# An antibody against a DUF1059 protein from Nocardioides

An isoleucine in a surface loop marked the centre of this site on the target, a DUF1059 domain-containing protein from Nocardioides. Both chains of the starting antibody Fv closed around it. The structures described here were modelled, and every effect on binding is a prediction drawn from them, not a measurement.

Target sequence: MTAYAGACQDLGFICDWRVSADRRSAAVDGLVDHLNEIHATGSTSPALSAVVDSHITETPAGTSGGAHTKEHAS

Starting design: VH: EVQLVESGGGLVQPGGSLRLSCAASGFTFSSSNMVWVRQAPGKGLEWVAFIVFVLDVTYYADTMKGRFTISRDNSKNTLYLQMNSLRAEDTAVYYCTRLRQGDYTLDVWGQGTLVTVSS VL: DIQMTQSPSSLSASVGDRVTITCSASSSNNLLYWYQQKPGKSPKPWIYRVSNLESGVPSRFSGSGSGTDFTLTISSLQPEDFATYYCQHPSSRTMTFGQGTKVEIK

Co-folded model of the target and the binder:
Amino acid sequence: MTAYAGACQDLGFICDWRVSADRRSAAVDGLVDHLNEIHATGSTSPALSAVVDSHITETPAGTSGGAHTKEHAS
Amino acid sequence: EVQLVESGGGLVQPGGSLRLSCAASGFTFSSSNMVWVRQAPGKGLEWVAFIVFVLDVTYYADTMKGRFTISRDNSKNTLYLQMNSLRAEDTAVYYCTRLRQGDYTLDVWGQGTLVTVSS
Amino acid sequence: DIQMTQSPSSLSASVGDRVTITCSASSSNNLLYWYQQKPGKSPKPWIYRVSNLESGVPSRFSGSGSGTDFTLTISSLQPEDFATYYCQHPSSRTMTFGQGTKVEIK
């Protein structure tokens, strides 16, 4: 199972929130939604989605286990 | 060597404007978060503004909102602070500093530039 | 908005003394940082995330605390430790410094 992960901190925000999903698009959308809700970055910017996508990391299947659920830091 | 050098401070009258610059070297400026912090003579540290490298998202202390603008020019490795409608209470040494990736520490500081707002 | 209050505002101490500086937050948090500043110099990072010493910080320094109450402790004060210490909290949209604690030679 491939996992796709993003960390709000990697985009420069002071924030421990993270996402993990089984599809890249779900990880991107989850992080974009978080940025818009918490950091007020912009609700519909294609530039935001592109930047977020460039900071999503992929974990190859098998050894890491199934990291398919979103992880929220408070 | 990682280095930040502020410039542009000086004497200005109340109501005036001034632009501070911070020249960065020794690190990848375009992927770094930058912060302005000031210190009035004999007083403590006060946060002014913060710019996130992603999309240049900015945040300001409440007392500076509407008067100060943080910005950056990645082609020149330079951070800016535009200060308008200056008041006597804006008199301070202004530091630029870098927010360290991973732990939010303000890890590199410039030497500061003095702004004096006086009639 | 979290307010940070340091205590004391200043203290006088002798070389060898144990010194404790406190920082109280107006609401619970776990991101607490300490900076050292000597007169005429820029601040230096000193302790990050409550208890982690920056590289080069002597082991006589320690940080502790949780919730709203945090401390910086110097177990045996040395001549080079006379400085002003600031606590700081970074949040998602703001950064707040305490007012500082000046440690002076007695």
């Amino acid at each position: 199972m491939t996992a796709y992960a993003g960390a709000c901190q990697d985009l420069g925000f002071i924030c421990d929130w993270r996402v993990s999903a089984d599809r890249r698009s779900a990880a991107v959308d989850g992080l974009v939604d978080h940025l818009n809700e918490i950091h007020a970055t912009g609700s519909t910017s294609p530039a935001l989605s592109a930047v977020v996508d460039s900071h999503i990391t992929e974990t190859p299947a098998g050894t890491s286990g199934g990291a398919h659920t979103k992880e929220h830091a408070s | 060597e990682v280095q930040l050098v502020e410039s542009g401070g000086g004497l200005v009258q109340p109501g005036g404007s001034l632009r501070l610059s911070c020249a960065a070297s020794g690190f990848t400026f375009s992927s770094s978060n930058m912060v302005w912090v000031r210190q009035a003579p004999g007083k403590g540290l006060e946060w002014v503004a913060f710019i996130v490298f992603v999309l240049d998202v900015t945040y300001y202390a409440d007392t500076m909102k509407g008067r100060f603008t943080i910005s950056r020019d990645n082609s020149k490795n330079t951070l800016y602070l535009q200060m308008n409608s200056l008041r006597a209470e804006d008199t301070a040494v202004y530091y630029c500093t870098r927010l360290r990736q991973g732990d939010y520490t303000l890890d590199v500081w410039g030497q500061g530039t003095l702004v004096t707002v006086s009639s | 908005d979290i307010q940070m209050t340091q205590s004391p505002s200043s203290l006088s101490a002798s070389v060898g003394d144990r010194v404790t500086i406190t920082c109280s937050a107006s609401s619970s948090n776990n991101l607490l940082y300490w900076y050292q500043q000597k007169p005429g110099k820029s601040p230096k990072p000193w302790i990050y995330r409550v208890s982690n010493l920056e590289s080069g910080v002597p082991s006589r320094f320690s940080g502790s605390g949780s919730g709203t109450d945090f401390t910086l402790t110097i177990s045996s004060l040395q001549p080079e430790d006379f400085a002003t210490y600031y606590c700081q909290h970074p949040s998602s949209r703001t950064m707040t410094f305490g007012q500082g604690t000046k440690v002076e030679i007695k």

Numbering runs sequentially along each chain, and antibody residues are labelled heavy or light. The isoleucine, target Ile14, lay against heavy Phe50, heavy Leu99, heavy Tyr104 and light Pro90. Heavy CDR-H2 also covered a hydrophobic patch formed by target Leu11, Phe13, Leu48 and Val51, while light Arg49 made a salt bridge with target Asp16.

## The heavy chain around target Ile14

The first mutant combined heavy Phe50 to Tyr in CDR-H2 with heavy Tyr104 to Met in CDR-H3. Both original rings touched target Ile14, and the tyrosine also lay against target Gln9 and hydrogen-bonded to Asp16 and the Cys15 backbone. For this variant, the predicted strength of binding shrank. Heavy Tyr50 gained a bond to the target Gly12 backbone, while the methionine kept the packing without the hydrogen bonds. Either substitution could have been responsible.

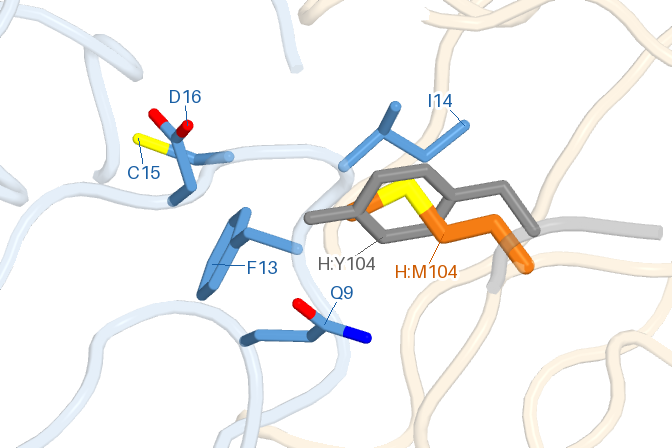
Heavy Tyr104 to Met, with the old side chain gray, the new one orange, and target Gln9 and Phe13 through Asp16 blue. Here and below, any dashes link polar atoms that lie close in one sampled model; the text counts only contacts that most of the models share.

Next came heavy Tyr104 to Phe with heavy Gly102 to Arg, where the glycine backbone had bonded to target Gln9. When these entered the working design, modelled binding held steady, and they were not kept. The arginine preserved the backbone bond, and heavy Gln101 added another to target Gln9. The phenylalanine retained only the packing, suggesting that the ring mattered more than its hydroxyl, unless the new bond compensated.

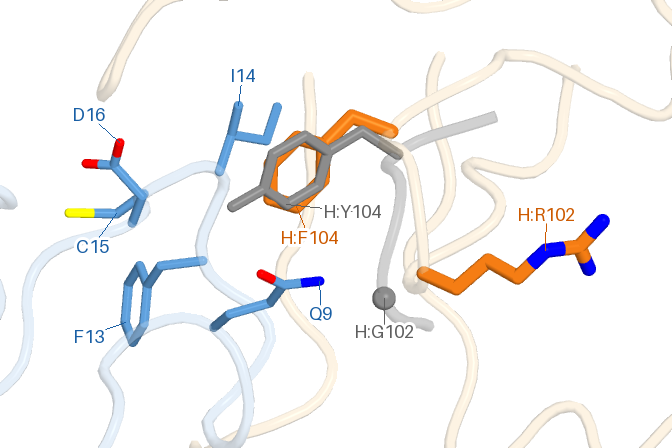
Heavy Tyr104 to Phe and Gly102 to Arg, beside target Gln9, Ile14 and Asp16.

Heavy Leu99 to Ala and heavy Gln101 to Glu altered one residue resting on target Ile14 and another grazing target Gln9 and Asp10. For this binder, the pair was predicted to hinder binding. Neither replacement held a stable contact, and heavy Tyr104 lost its hold on target Gln9, Cys15 and Asp16. The leucine may have braced the loop, or the glutamate may have been repelled by target Asp10.

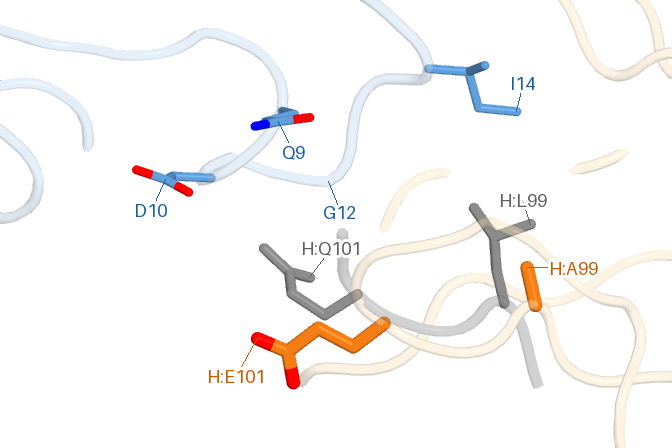
Heavy Leu99 to Ala and Gln101 to Glu, with target Gln9, Asp10, Gly12 and Ile14.

Heavy Val52, which covered target Gly12 and Phe13, went to Leu alongside heavy Tyr104 to Leu over target Ile14. Against the target, this made for a far worse predicted binder. The complex could not be placed reliably, so there were no new contacts to interpret.

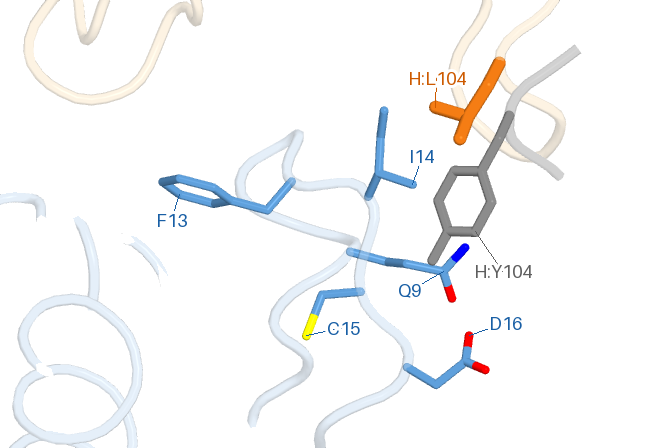
Heavy Tyr104 to Leu, with target Gln9 and Phe13 through Asp16.

## The polar rim and the backbone of target Gly12

Heavy Gly102 to Tyr, light Leu31 to Tyr and light Pro90 to Tyr arrived together. The glycine had offered only its backbone to target Gln9, the CDR-L1 leucine had no lasting contact, and the CDR-L3 proline touched target Ile14. The substitutions improved predicted binding, and this mutant became the working design.

Heavy Tyr102 lay across target Gln9 and Asp10 and hydrogen-bonded to the latter. Light Tyr31 reached target Ile14 and Asp16, bonding to the aspartate's backbone, and light Tyr90 stayed on target Ile14. CDR-H2 gained packing too. Tyrosine offers a broad face and a polar tip, which plausibly suited this rim, though no single substitution could be credited.

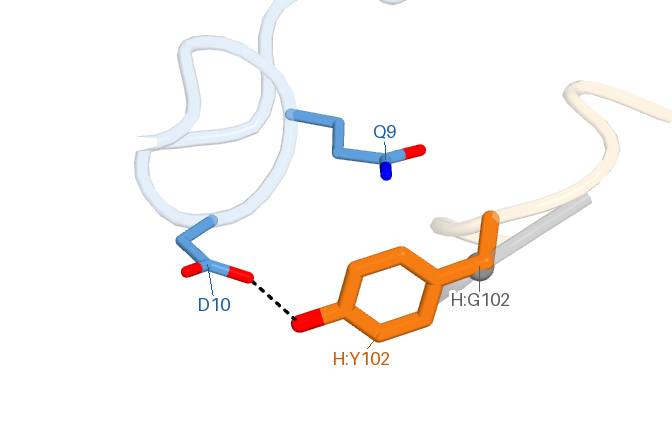
Heavy Gly102 to Tyr, beside target Gln9 and Asp10.

Heavy Asn33 to Thr in CDR-H1 and heavy Tyr59 to Thr in CDR-H2 replaced residues that touched target Gly12 and His39, respectively, and bonded to their backbones. Our model estimated that binding was essentially unchanged, and the pair was set aside. Heavy Thr33 kept its hydrogen bond, whereas heavy Thr59 fell out of contact. The contacts did not explain why that loss cost so little.

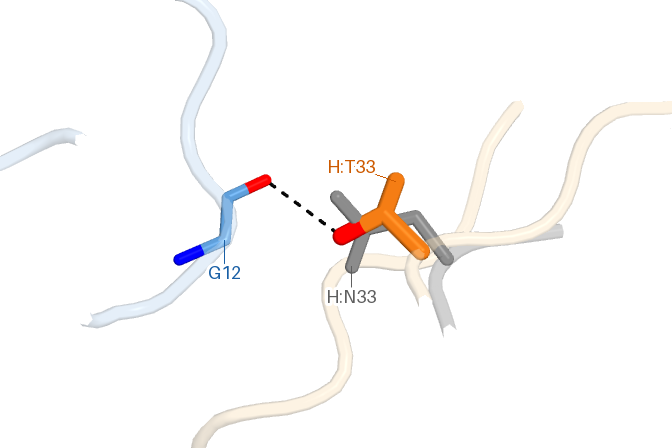
Heavy Asn33 to Thr, beside target Gly12.

Heavy Leu99 to Ile, on target Ile14, was joined by heavy Tyr102 to Gln, on target Gln9 and Asp10, and light Arg93 to Leu. The arginine had touched target Ala40 and bonded to the backbones of Glu37 and Ile38. For this variant, computed binding strength fell. The isoleucine kept its packing and light Leu93 settled on target His39, but heavy Gln102 made only a backbone bond to target Gln9. Losing the tyrosine was one likely cost.

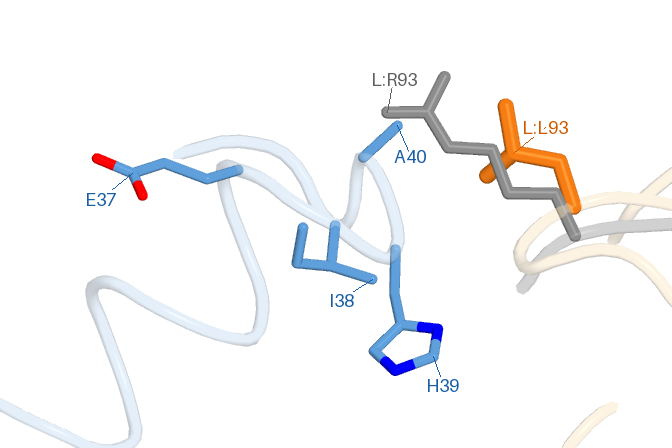
Light Arg93 to Leu, with target Glu37, Ile38, His39 and Ala40.

Heavy Tyr102 to Ser and light Tyr90 to Glu exchanged the rings on target Gln9 and Asp10 and on target Ile14 for polar side chains. When they were introduced into the working design, predicted binding declined. The serine left target Asp10, keeping just a backbone bond to target Gln9. The glutamate still touched target Ile14, but a carboxylate probably paid a price for shedding water beside that hydrocarbon.

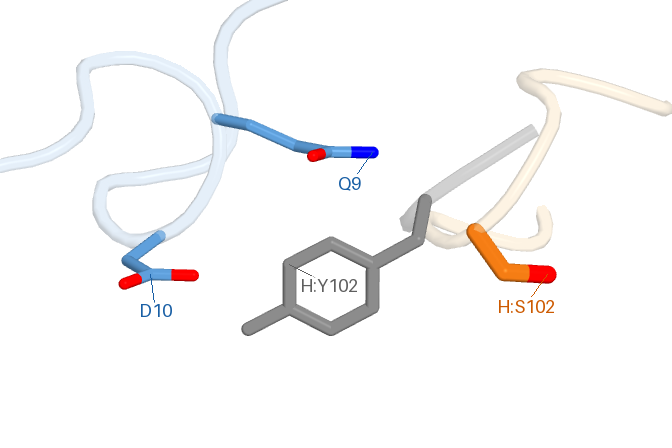
Heavy Tyr102 to Ser, beside target Gln9 and Asp10.

## The flanks of the central loop

Heavy Val57, lying on target Phe13 and Thr41, went to Ile, while heavy Asp103, which had no stable partner on the target, went to Lys. For this binder, the substitutions helped modelled binding, and both were carried forward. Heavy Ile57 touched only target Thr41, and heavy Tyr59 took up target Phe13. The packing may have settled better, or the lysine may have suited the site's acidic residues at a distance, since it made no steady contact.

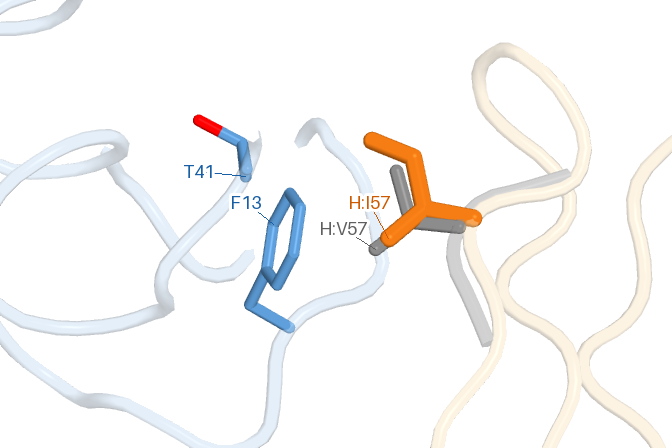
Heavy Val57 to Ile, with target Phe13 and Thr41.

Heavy Tyr102 to Gly and light Tyr31 to Leu put starting residues back where the tyrosines bonded to target Asp10 and the Asp16 backbone. Against the target, the result was expected to be a worse binder. The glycine returned to its backbone bond with target Gln9, and the leucine only brushed target Ile14 and Asp16. At least one of these tyrosines therefore seemed to contribute.

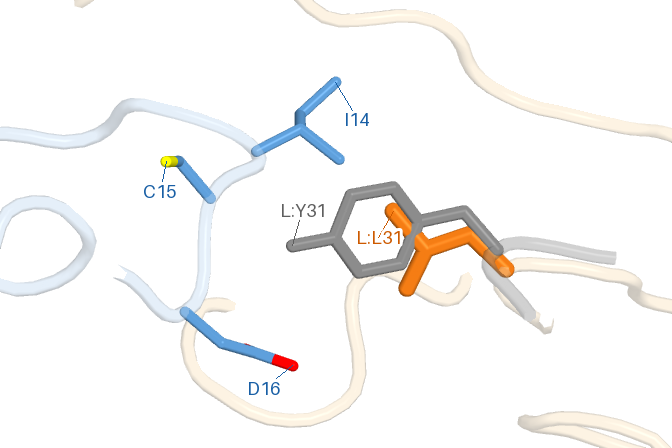
Light Tyr31 to Leu, with target Ile14, Cys15 and Asp16.

Heavy Asn33 to Lys and light Tyr90 to Arg changed the partners of target Gly12 and Ile14. They greatly weakened predicted binding, and no dependable arrangement of the complex emerged. Long, charged side chains may have been hard to accommodate so close to the nonpolar centre.

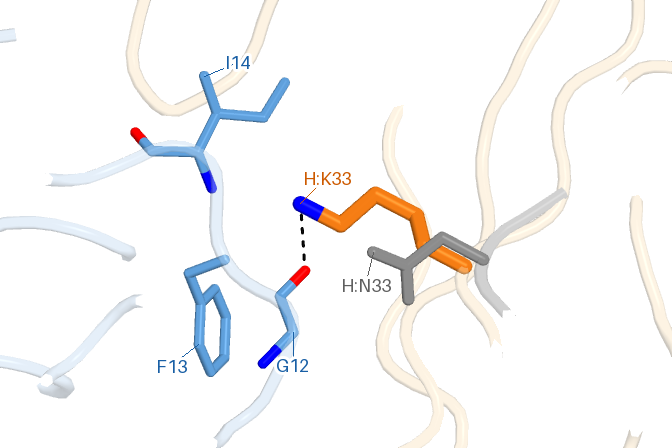
Heavy Asn33 to Lys, with target Gly12, Phe13 and Ile14.

## CDR-H3 at target Gln9 and Asp10

Heavy Leu99 to Ile and light Tyr90 to Phe, both on target Ile14, accompanied heavy Tyr102 to Ile, at target Gln9 and Asp10. Our model estimated that these sharply diminished binding. Target Ile14 stayed covered, but heavy Ile102 scarcely reached target Gln9, and heavy Gln101 lost its bonds to the target backbone. That pointed to a disturbed CDR-H3, perhaps because isoleucine branches so near the main chain.

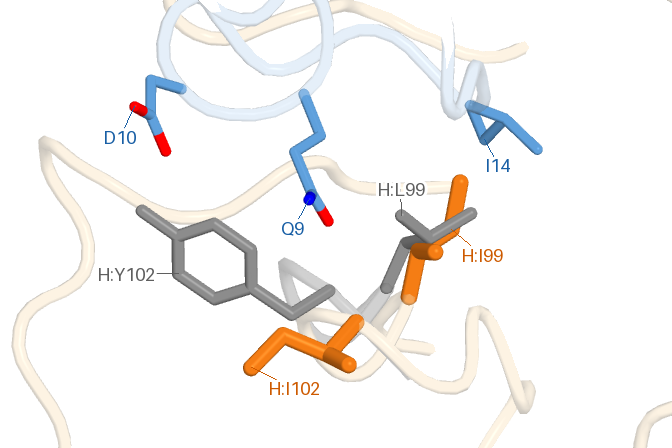
Heavy Tyr102 to Ile and Leu99 to Ile, with target Gln9, Asp10 and Ile14.

Heavy Gln101, which bonded to the backbones of target Gln9 and Asp10, went to Arg, together with the adjacent heavy Tyr102 to Gly. For this variant, predicted binding strength dropped steeply. The arginine merely leaned on target Gln9, the glycine offered that residue a backbone bond, and heavy Tyr104 lost its bond to it. Since the earlier mutant restoring this glycine had suffered less, the arginine probably added its own cost.

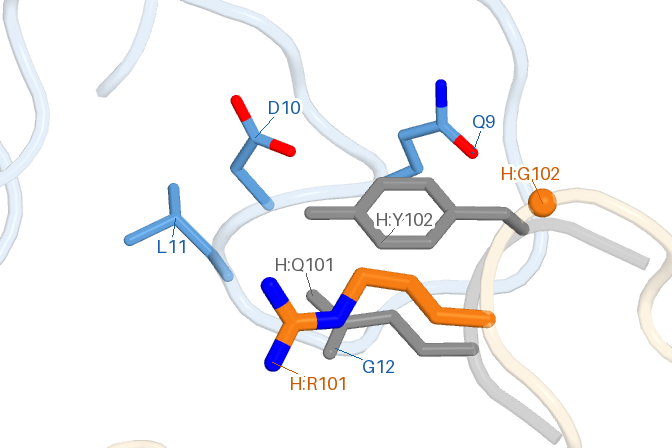
Heavy Gln101 to Arg and Tyr102 to Gly, with target Gln9 through Gly12.

Heavy Gln101 to His, at the same backbone contacts, was paired with light Arg93 to Ile, where the arginine now rested on target His39 and Ala40. With these in the working design, computed binding declined. The histidine still bonded to target Gln9 but only touched Asp10, and light Ile93 kept target His39 alone. A rigid ring may have followed the backbone less well than glutamine, though its effect was not isolated.

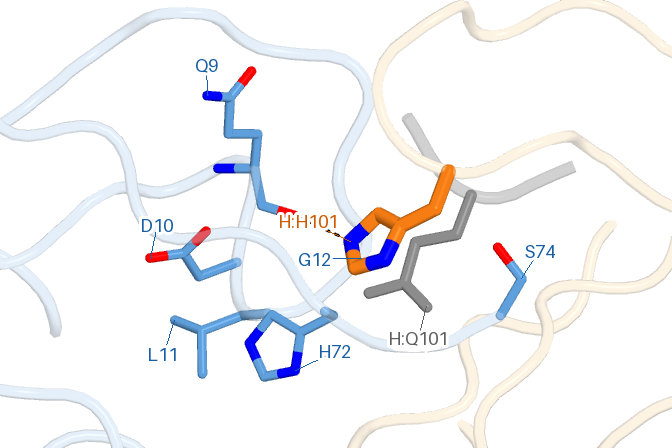
Heavy Gln101 to His, with target Gln9 through Gly12, His72 and Ser74.

## CDR-L3 and target His39

Heavy Phe50 to Gly and light Tyr90 to Asn replaced rings on target Ile14, while light Arg93 to Lys changed the residue on target His39 and Ala40. For this binder, the combination was predicted to hinder binding severely. The glycine lost contact and the lysine only skimmed the target, although the asparagine still touched target Ile14. Heavy Tyr104 shifted from target Gln9 to Phe13. The aromatic enclosure around the isoleucine had probably opened.

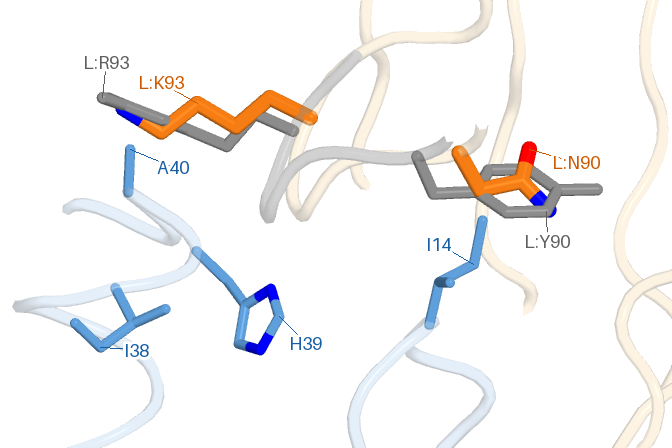
Light Arg93 to Lys and Tyr90 to Asn, with target Ile14, Ile38, His39 and Ala40.

Heavy Asn33 to Thr, at target Gly12, was then combined with light Arg93 to Leu, at target His39 and Ala40. Against the target, these made for a better predicted binder, which became the working design. The threonine kept the backbone bond and the leucine lay on target His39, so no added contact explained the gain. Both had appeared in mutants that were not kept, a reminder that a substitution's companions can obscure its effect.

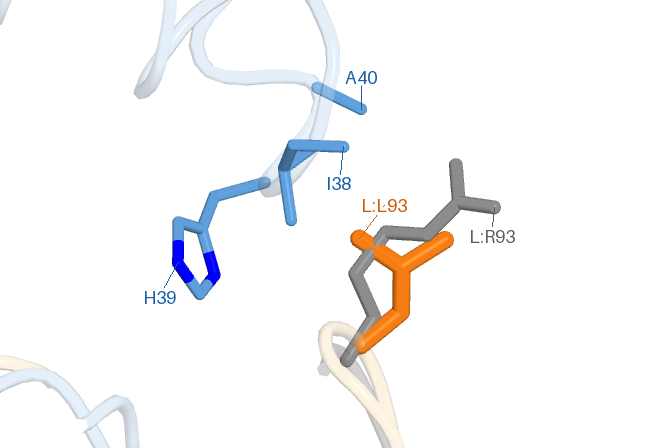
Light Arg93 to Leu, with target Ile38, His39 and Ala40.

## CDR-H2 and the hydrophobic patch

Heavy Val52 to Ile and heavy Phe53 to Asn altered the cover over target Leu11, Gly12 and Phe13, and light Arg49 to Asn replaced the CDR-L2 partner of target Asp16. Together they markedly weakened modelled binding. The isoleucine preserved the valine's contacts, but heavy Asn53 hardly met the target and the salt bridge was gone. Those losses seemed the likeliest causes, though crowding by the larger heavy Ile52 remained possible.

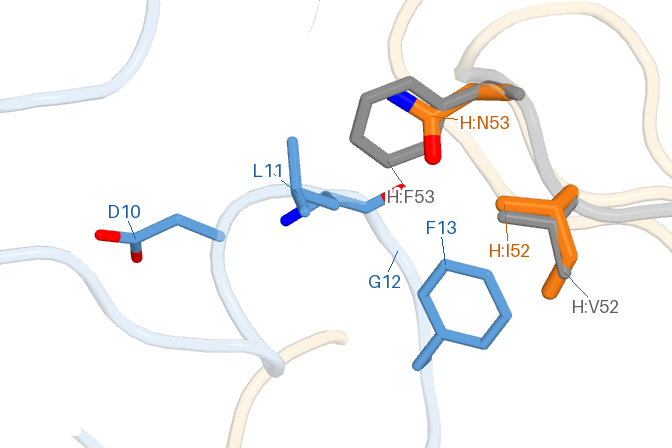
Heavy Val52 to Ile and Phe53 to Asn, with target Asp10 through Phe13.

Heavy Val54 to Ile, on target Leu11 and Val51, came with light Tyr90 to His, on target Ile14. Our model estimated no appreciable change in binding, and the working design stood. The isoleucine additionally reached target Phe13, while the histidine stayed on target Ile14, joined by light Tyr31. Both positions apparently tolerated a related side chain.

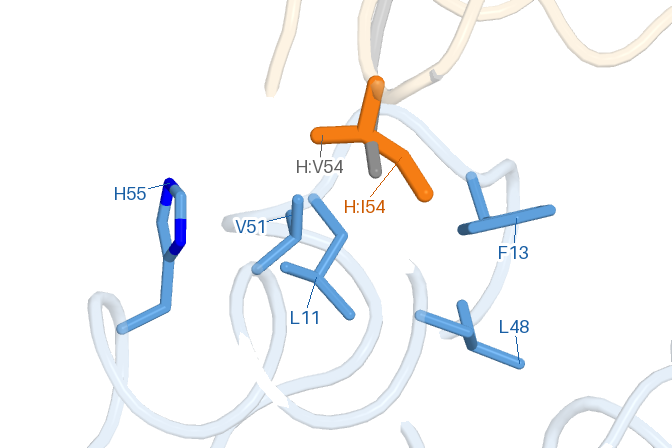
Heavy Val54 to Ile, with target Leu11, Phe13, Leu48, Val51 and His55.

## The interface as a whole

The best design carried heavy Asn33 to Thr, Val57 to Ile, Gly102 to Tyr and Asp103 to Lys, with light Leu31 to Tyr, Pro90 to Tyr and Arg93 to Leu. It was predicted to bind far better than the start, and its interface was modelled with confidence.

Final design: VH: EVQLVESGGGLVQPGGSLRLSCAASGFTFSSSTMVWVRQAPGKGLEWVAFIVFVLDITYYADTMKGRFTISRDNSKNTLYLQMNSLRAEDTAVYYCTRLRQYKYTLDVWGQGTLVTVSS VL: DIQMTQSPSSLSASVGDRVTITCSASSSNNYLYWYQQKPGKSPKPWIYRVSNLESGVPSRFSGSGSGTDFTLTISSLQPEDFATYYCQHYSSLTMTFGQGTKVEIK

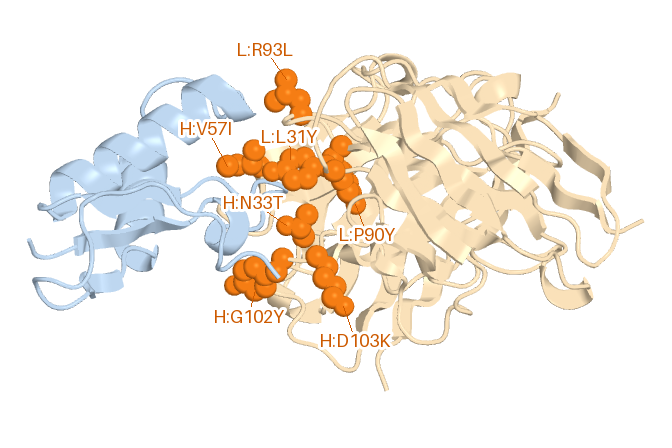
The final complex, with the target pale blue, the binder pale orange and side chains that differ from the start as orange spheres.

The predictions favored enclosing target Ile14 with aromatic and hydrophobic side chains: heavy Phe50, Leu99 and Tyr104, and an uncharged ring at light 90. At the rim they favored residues able to hydrogen-bond, with heavy Gln101 and Tyr102 on target Gln9 and Asp10, and light Tyr31 beside the salt bridge from light Arg49 to target Asp16. A small polar residue at heavy 33 suited the target Gly12 backbone, nonpolar residues at heavy 52 through 55 suited the hydrophobic patch, and leucine served at light 93 against target His39.

Mutants fared worse in the predictions when they put charge beside target Gly12 or Ile14, replaced heavy Gln101 or Tyr102, or gave up the rings at heavy 50, 53 or 104. Because every mutant carried several substitutions, these preferences remained inferences. Overall, the models favored a covered, uncharged centre with tyrosines reaching out to its polar edge.